Researcher: The binder covers a surface of tRNA(adenine(34)) deaminase made of helices and their neighbouring loops. It is a 74-residue minibinder that presents a β-sheet to this surface.

Target sequence: MDHETYMRRCLELAREAGDRGDSPVGSLIVVAGRVVAEASEELPTGGAVTGHAEILAVQRAVDTLGGPDLSGGTLYTTAEPCFMCSYVIRQARIASVVYGRSTPLIGGITSSHPILIAADLDPWRPAPEVIGGVLEEECLALRKRSSGGR

Starting binder: MKPYILEFNYVRLGDRLHYFFLVVAGENYYIFDFIETEEGVELEIQVLGELDEEEIEELLEIVEERYERERRRR

Structure prediction before any mutation:
């Protein structure tokens, strides 16, 4: 249940992505105290389709649990979800999001368009609870070494 | 500046397959979400910025062409 423990695992996943030349972002999803999905970013080396760590983690969690609804889940990720990842997180009905460092300009919480936390988006897709800044400096350090990631 | 598709992704949530596109047009962002079900294809559009119906119509032409290309790969 320790947010830092899960975030350190996300940092390991982020480092794996960075080592491949992808954006250094790592994500995992916990449901009922159990990690049901892990993913590292696959952009840009993974191709044009489905490369964000957050989106890969959502797909894997849905596959593992056998259903589309992740309403009991907490998504941990090293970077603030962007607009698209925020949209997907809400479509999957994820209950909580814990992130490390912000994503400038297109972040779904800290930008001028905070789609992840918008209360009036859709009553069937409620905003998750959000905690940011977990191991933020370590997450930022990985981003600073990246030459074009988010 | 010409609008462009910043990102494309898809995800299957149960019996719904989402193809979604993040589009940049000036200071606006749009998410076009093509949702495939047994009954057909639904379209949801999330506007992040100022609503511009004429701009949406123009963007939809670009996005539909890309969507048709991507779903043929399925």
């Amino acid at each position: 249940m320790d947010h830092e423990t899960y975030m350190r695992r996300c940092l390991e996943l982020a480092r794996e992505a960075g080592d491949r030349g992808d954006s250094p972002v790592g994500s995992l999803i916990v449901v009922a105290g159990r990690v049901v999905a892990e993913a590292s970013e696959e952009l840009p080396t993974g191709g044009a389709v489905t490369g964000h760590a957050e989106i890969l983690a959502v797909q894997r969690a849905v596959d593992t649990l056998g259903g589309p609804d992740l309403s009991g889940g907490t998504l941990y990720t090293t970077a603030e979800p962007c607009f698209m990842c925020s949209y997907v997180i809400r479509q999957a009905r994820i209950a909580s999001v814990v992130y490390g460092r912000s994503t400038p300009l297109i972040g779904g919480i800290t930008s001028s368009h905070p789609i992840l936390i918008a209360a009036d988006l859709d009553p069937w897709r409620p905003a998750p609870e959000v905690i940011g800044g977990v191991l933020e400096e370590e997450c930022l350090a990985l981003r600073k070494r990246s030459s074009g990631g988010r | 500046m010409k609008p462009y598709i910043l990102e494309f992704n898809y995800v299957r949530l149960g019996d719904r397959l989402h193809y979604f596109f993040l589009v940049v047009a000036g200071e606006n962002y749009y998410i076009f979400d093509f949702i495939e079900t047994e009954e057909g294809v639904e379209l949801e559009i999330q506007v992040l910025g100022e609503l511009d119906e004429e701009e949406i119509e123009e963007l939809l032409e670009i996005v539909e062409e890309r969507y048709e290309r991507e779903r043929r790969r399925r």

What holds the two together?

Modeller: The binder's first strand runs past target Val49, Thr50, His52 and Gln59. The other strands cover a largely hydrophobic patch that includes target Phe83, Met84, Tyr87 and Ile115. Every structure and outcome here is computed, and none has been confirmed by experiment. Each trial is compared with the parent, the best design up to that point.

Researcher: What does Glu7→Tyr do in the binder's first strand?

Modeller: The modelled interface deteriorates sharply. Glu7 hydrogen-bonds to target His52, whereas the tyrosine lies against target Phe83 and Met84. The binder shifts, and its Phe8, Asn9 and Leu13 lose contacts. The ring finds hydrophobic partners, but apparently at the expense of the strand's fit.

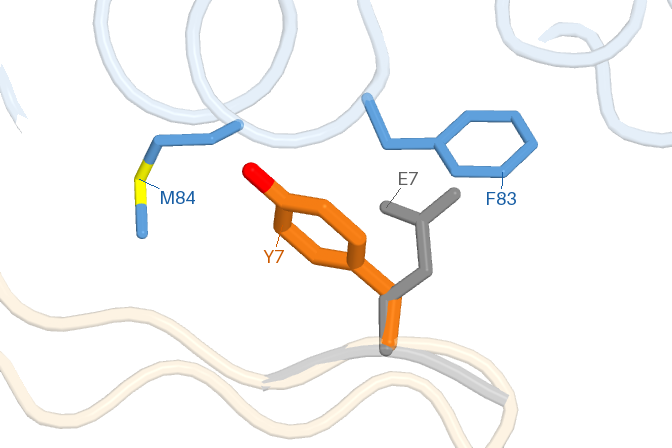
Glu7→Tyr with target Phe83 and Met84; in close-ups the old side chain is gray, the new one orange and target residues blue. Dashes in these pictures mark polar contacts in a single prediction; only those that persist from model to model count as bonds in the text.

Researcher: And Gly49→Pro/Glu70→Lys, in a binder loop and the helix?

Modeller: That variant is predicted to bind far worse. Position 49 only grazes the target, at His113 before and Asp120 after, and position 70 has no lasting contact either way. Still, the binder moves and its Glu7 loses target His52. Proline may restrict the loop, but the two effects cannot be separated.

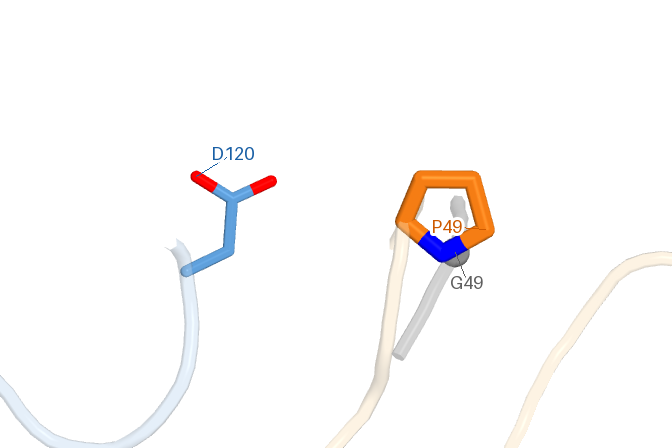
Gly49→Pro with target Asp120.

Researcher: What about Val11→Thr in the first strand?

Modeller: The modelled interface deteriorates greatly. Val11 rests against target Gln59, while with threonine the binder has no reliable placement. Threonine is similar in size but swaps a methyl for a hydroxyl, which suggests this site needs a nonpolar side chain.

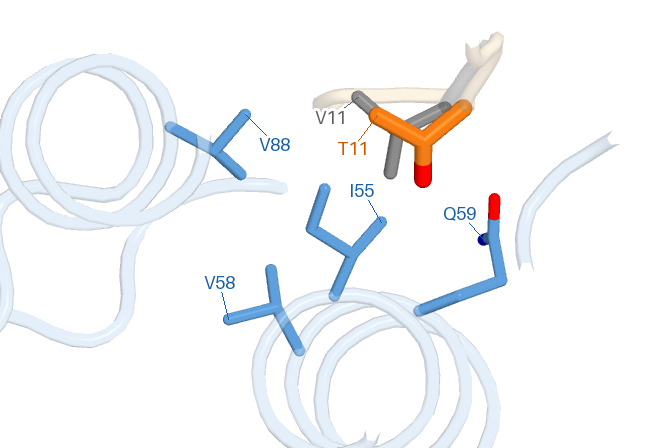
Val11→Thr with target Ile55, Val58, Gln59 and Val88.

Researcher: How does Glu7→Tyr/Tyr10→Trp fare?

Modeller: It is predicted to bind worse. Tyr7 again trades target His52 for Phe83 and Met84, and the binder shifts. Trp10 touches target Val49 and Thr50 but lacks the backbone hydrogen bond Tyr10 makes to Thr50. The lost contacts resemble those with Tyr7 alone.

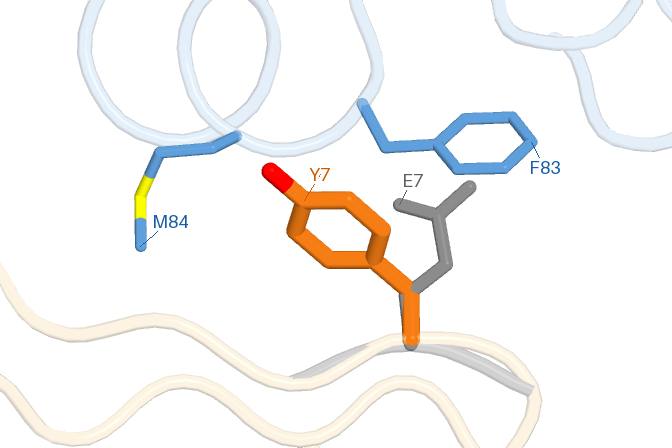
Glu7→Tyr with target Phe83 and Met84.

Researcher: And Leu13→Arg, further along that strand?

Modeller: Predicted binding is much worse. Leu13 lies against target Gln91, and the arginine variant settles into no trustworthy position. A long, charged side chain probably suits this spot poorly, with nonpolar target residues such as Val88 and Ala92 nearby.

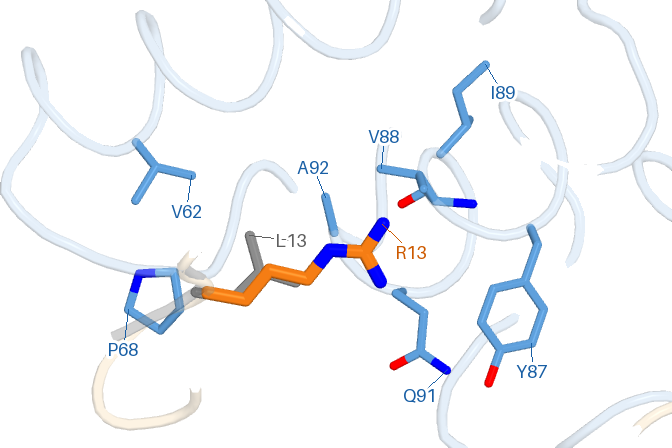
Leu13→Arg with target Val62, Val88, Gln91 and Ala92.

Researcher: What happens with Gln46→Leu in the fourth strand?

Modeller: The modelled interface improves, and this becomes the parent. Leucine keeps the glutamine's contacts with target Tyr87 and Ile115 and also reaches Leu121. These greasy neighbours plausibly prefer a hydrocarbon to an amide, which is costly to strip of water.

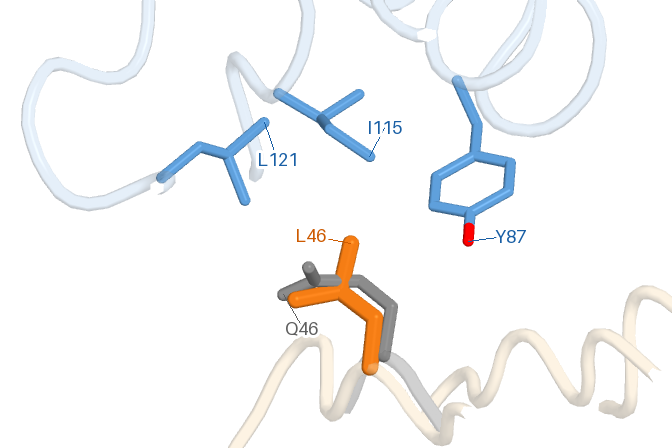
Gln46→Leu with target Tyr87, Ile115 and Leu121.

Researcher: What of Glu44→Lys on the same strand?

Modeller: Predicted binding is about the same, so the parent stays. Glu44 hydrogen-bonds to target Tyr87 and forms a salt bridge with Arg125, but also sits near the negative Asp122. Lysine merely brushes Tyr87. Losing an attraction and a repulsion together may even out.

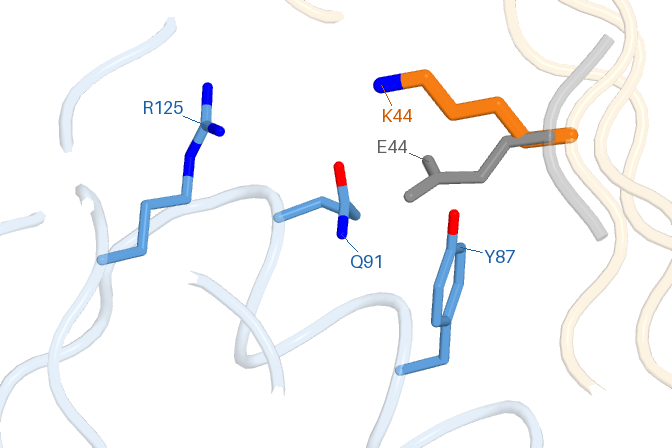
Glu44→Lys with target Tyr87, Gln91 and Arg125.

Researcher: And Tyr10→Trp by itself?

Modeller: The modelled interface is essentially unchanged, and the substitution is not kept. Tryptophan retains the backbone hydrogen bond to target Thr50 but loses the contact with Val49. The larger ring seems to add nothing.

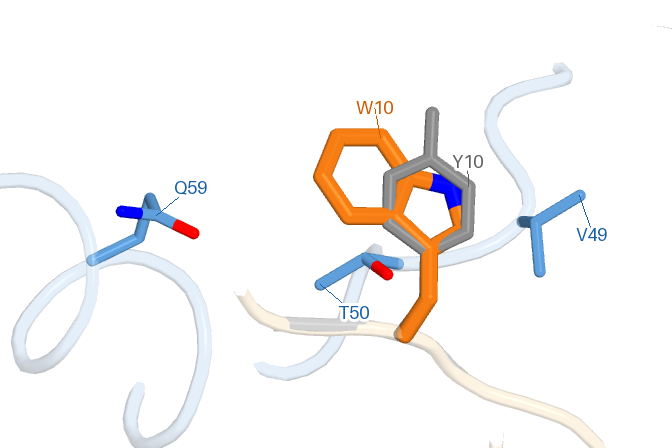
Tyr10→Trp with target Val49, Thr50 and Gln59.

Researcher: What does Glu7→Tyr/Leu46→Trp give?

Modeller: A design predicted to bind far worse. Tyr7 again leaves target His52 for Phe83 and Met84. Trp46 meets target Leu121 and Asp122 but abandons Tyr87 and Ile115, and the shifted binder loses its backbone bond to target Thr50. Tryptophan may be too bulky, though Tyr7 alone was already damaging.

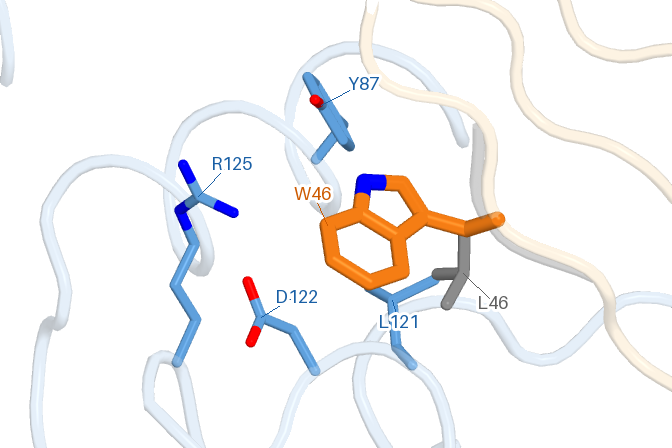
Leu46→Trp with target Tyr87, Leu121, Asp122 and Arg125.

Researcher: How about Tyr29→Met in the third strand?

Modeller: Here the modelled interface deteriorates. Methionine keeps target Phe83 and His113 but loses Ile106, and binder Leu48 comes away from target Phe83. In this parent, the broad ring seems to fill the space better than a slim, flexible chain.

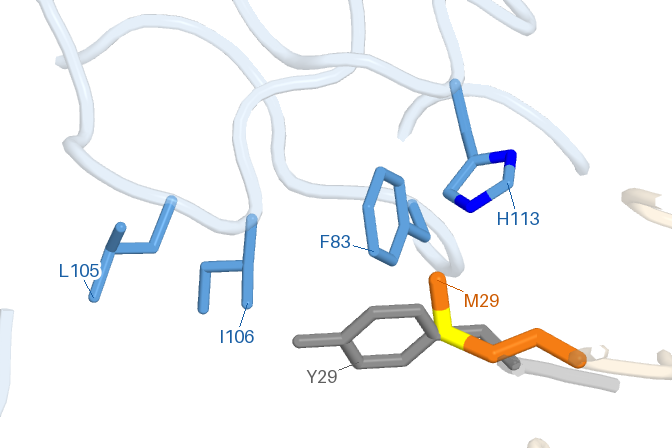
Tyr29→Met with target Phe83, Ile106 and His113.

Researcher: And Lys2→Arg/Leu46→Gln?

Modeller: The pair is predicted to bind worse. Binder position 2 stays clear of the target. Gln46 touches target Tyr87, Ile115 and Leu121, just as leucine does. Given the earlier gain from Gln46→Leu alone, the likely cause is the amide's polarity, since its partners are unchanged.

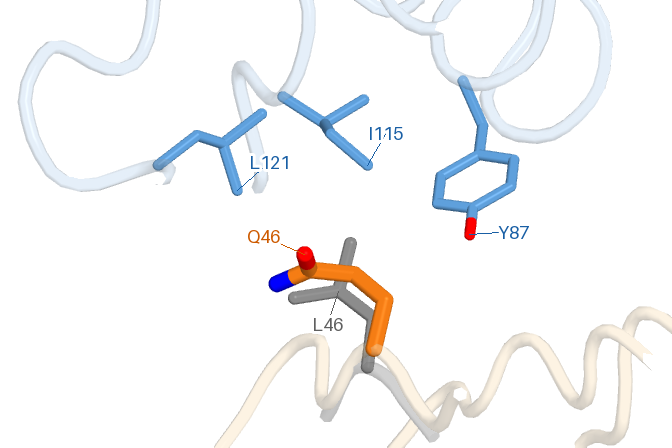
Leu46→Gln with target Tyr87, Ile115 and Leu121.

Researcher: What does Val11→Ile do?

Modeller: It is predicted to bind better and is carried forward. Isoleucine keeps the contact with target Gln59 and extends to Val58. Like valine and threonine it is β-branched, which suits a strand, so the differences among them probably come from nonpolar surface.

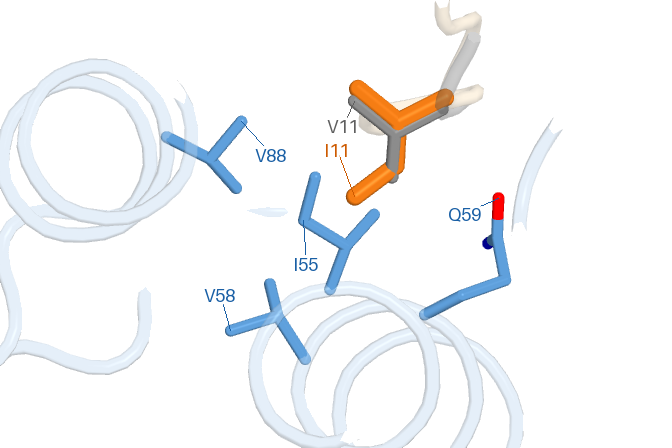
Val11→Ile with target Ile55, Val58, Gln59 and Val88.

Researcher: What about Leu22→Ile/Tyr29→Met, in the second and third strands?

Modeller: The modelled interface improves, and both join the parent. Ile22 keeps target Phe83 and Met84, while Met29 holds Phe83 and His113 and exchanges Ile106 for Ile115. The first strand resettles too: binder Asn9 hydrogen-bonds to the backbone of target Val49, while the bonds from binder Glu7 to target His52 and binder Tyr10 to target Thr50 disappear. Met29 alone was unfavourable in an earlier parent, so its effect may depend on Ile22 or Ile11. Neither new substitution can take sole credit.

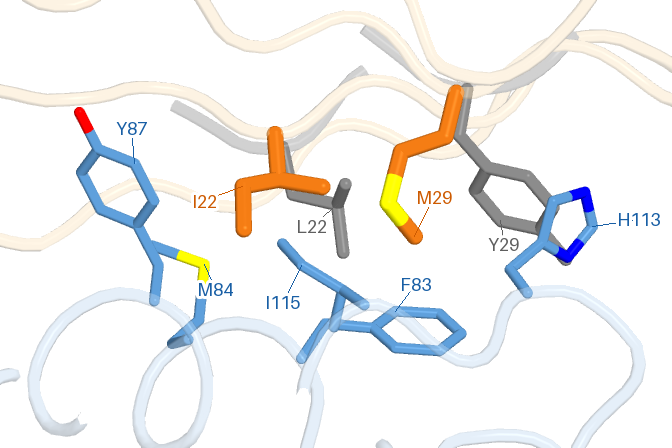
Leu22→Ile/Tyr29→Met with target Phe83, Met84, His113 and Ile115.

Researcher: And Ile5→Glu/Glu7→Tyr?

Modeller: This variant is predicted to bind better and becomes the parent. Binder position 5 has no persistent target contact. Glu7 now touches only target Met84, whereas Tyr7 spans Phe83, Met84 and Ile106, and binder Asn9 gains target Ile55 and Met84. Tyrosine may fit now because there is no His52 bond left to lose and binder residue 29 has vacated target Ile106. A contribution from Glu5 cannot be excluded.

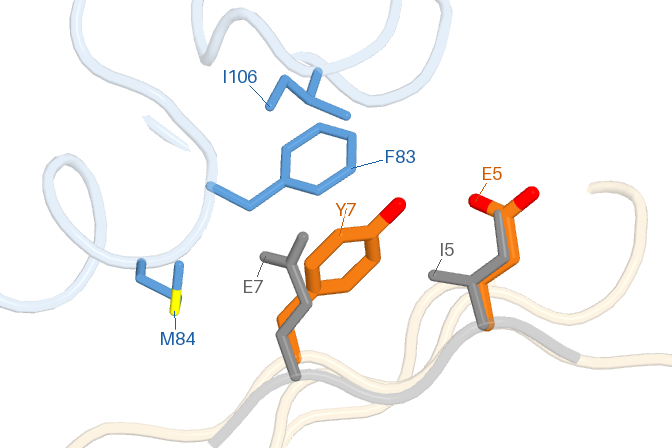
Ile5→Glu/Glu7→Tyr with target Phe83, Met84 and Ile106.

Researcher: How does Met29→Lys fare?

Modeller: The modelled interface deteriorates. Lysine keeps target Phe83 and Ile115 and hydrogen-bonds to the backbone of Ser112, but loses His113. Binder Val24 and Gly26 also let go of that histidine, although binder Glu27 and Leu48 pick it up. The new bonds may not repay the cost of placing a charge in a hydrophobic patch.

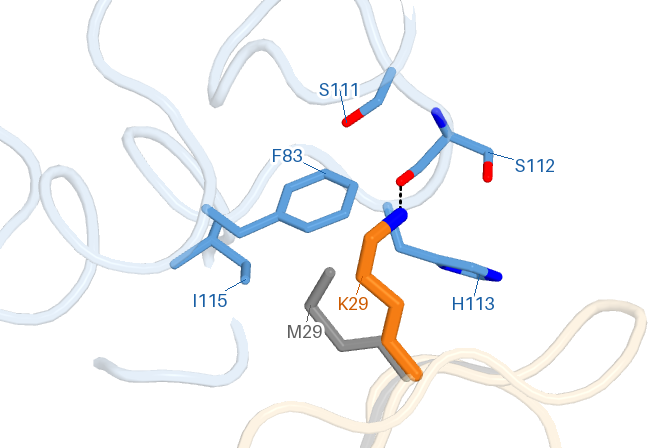
Met29→Lys with target Phe83, Ser112, His113 and Ile115.

Researcher: And Gly26→Ala/Glu44→Val?

Modeller: Predicted binding hardly changes, so neither is kept. In its loop, Ala26 loses the glycine's backbone hydrogen bond to target His113. Val44 gives up both the salt bridge to target Arg125 and the repulsion from Asp122, while binder Ile31 gains target Leu121. These changes may offset one another.

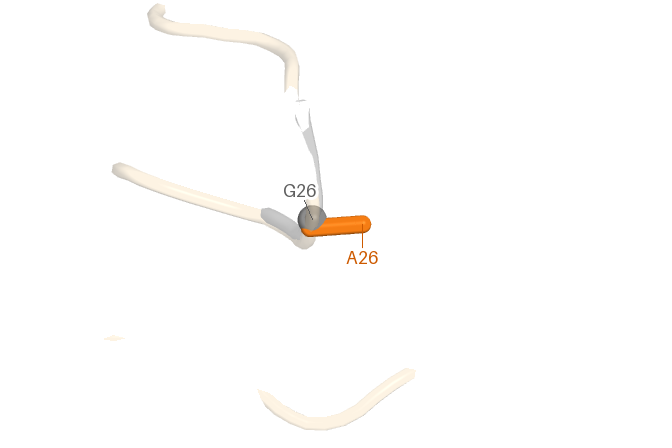
Gly26→Ala, with no target residue close enough to be drawn.

Researcher: What about Leu46→Ile?

Modeller: The modelled interface holds level, and leucine stays. Both side chains rest against target Leu121, so a medium-sized hydrocarbon appears to serve however it branches.

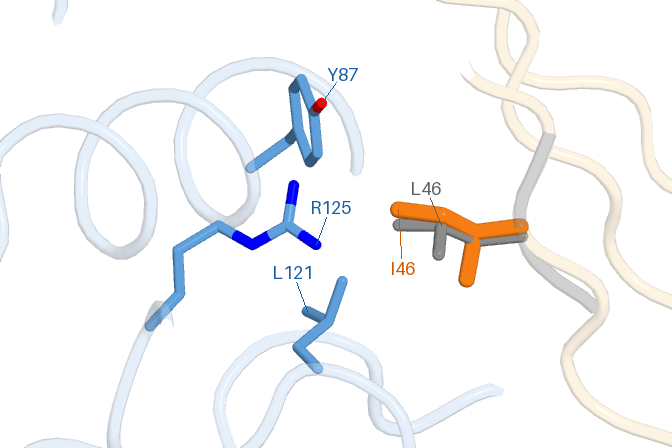
Leu46→Ile with target Tyr87, Leu121 and Arg125.

Researcher: Which design is best overall?

Modeller: The one carrying Ile5→Glu/Glu7→Tyr/Val11→Ile/Leu22→Ile/Tyr29→Met/Gln46→Leu. It is predicted to bind far better than the starting binder, with a confidently modelled interface.

Final binder: MKPYELYFNYIRLGDRLHYFFIVVAGENMYIFDFIETEEGVELEILVLGELDEEEIEELLEIVEERYERERRRR

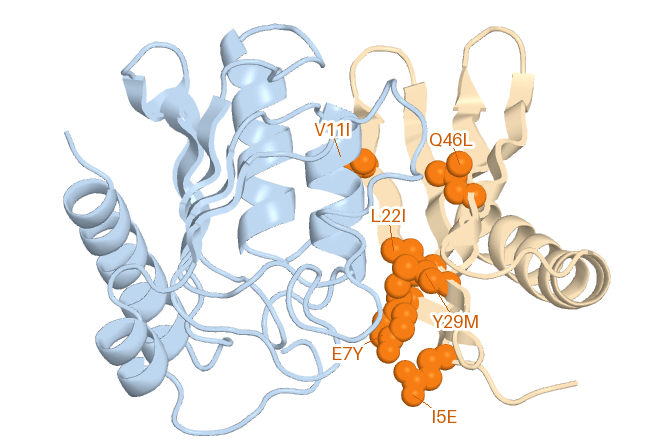
The final complex, with the target pale blue, the binder pale orange and side chains that differ from the start as orange spheres.

Researcher: So what does this target want from a binder?

Modeller: The predictions favor nonpolar coverage of target Phe83, Met84, Tyr87 and Ile115, supplied by binder Tyr7, Phe20, Ile22, Met29 and Ile31. They favor isoleucine at binder position 11, finally lying against target Val58 and Val88, leucine at 13 beside target Gln91, and leucine or isoleucine at 46 against target Leu121. Hydrogen bonds complete the modelled fit, from binder Asn9, Arg12, Gly26 and Asp33 to target Val49, Gln59, His113 and Tyr87 respectively. The salt bridge from binder Glu44 appears dispensable.

The predictions argue against polar side chains at binder positions 11 and 46 and positive charge at 13 and 29, and less certainly against tryptophan at 46 and proline at 49. They favor Tyr7 and Met29 only in combination with other substitutions, so each is best judged alongside its neighbours.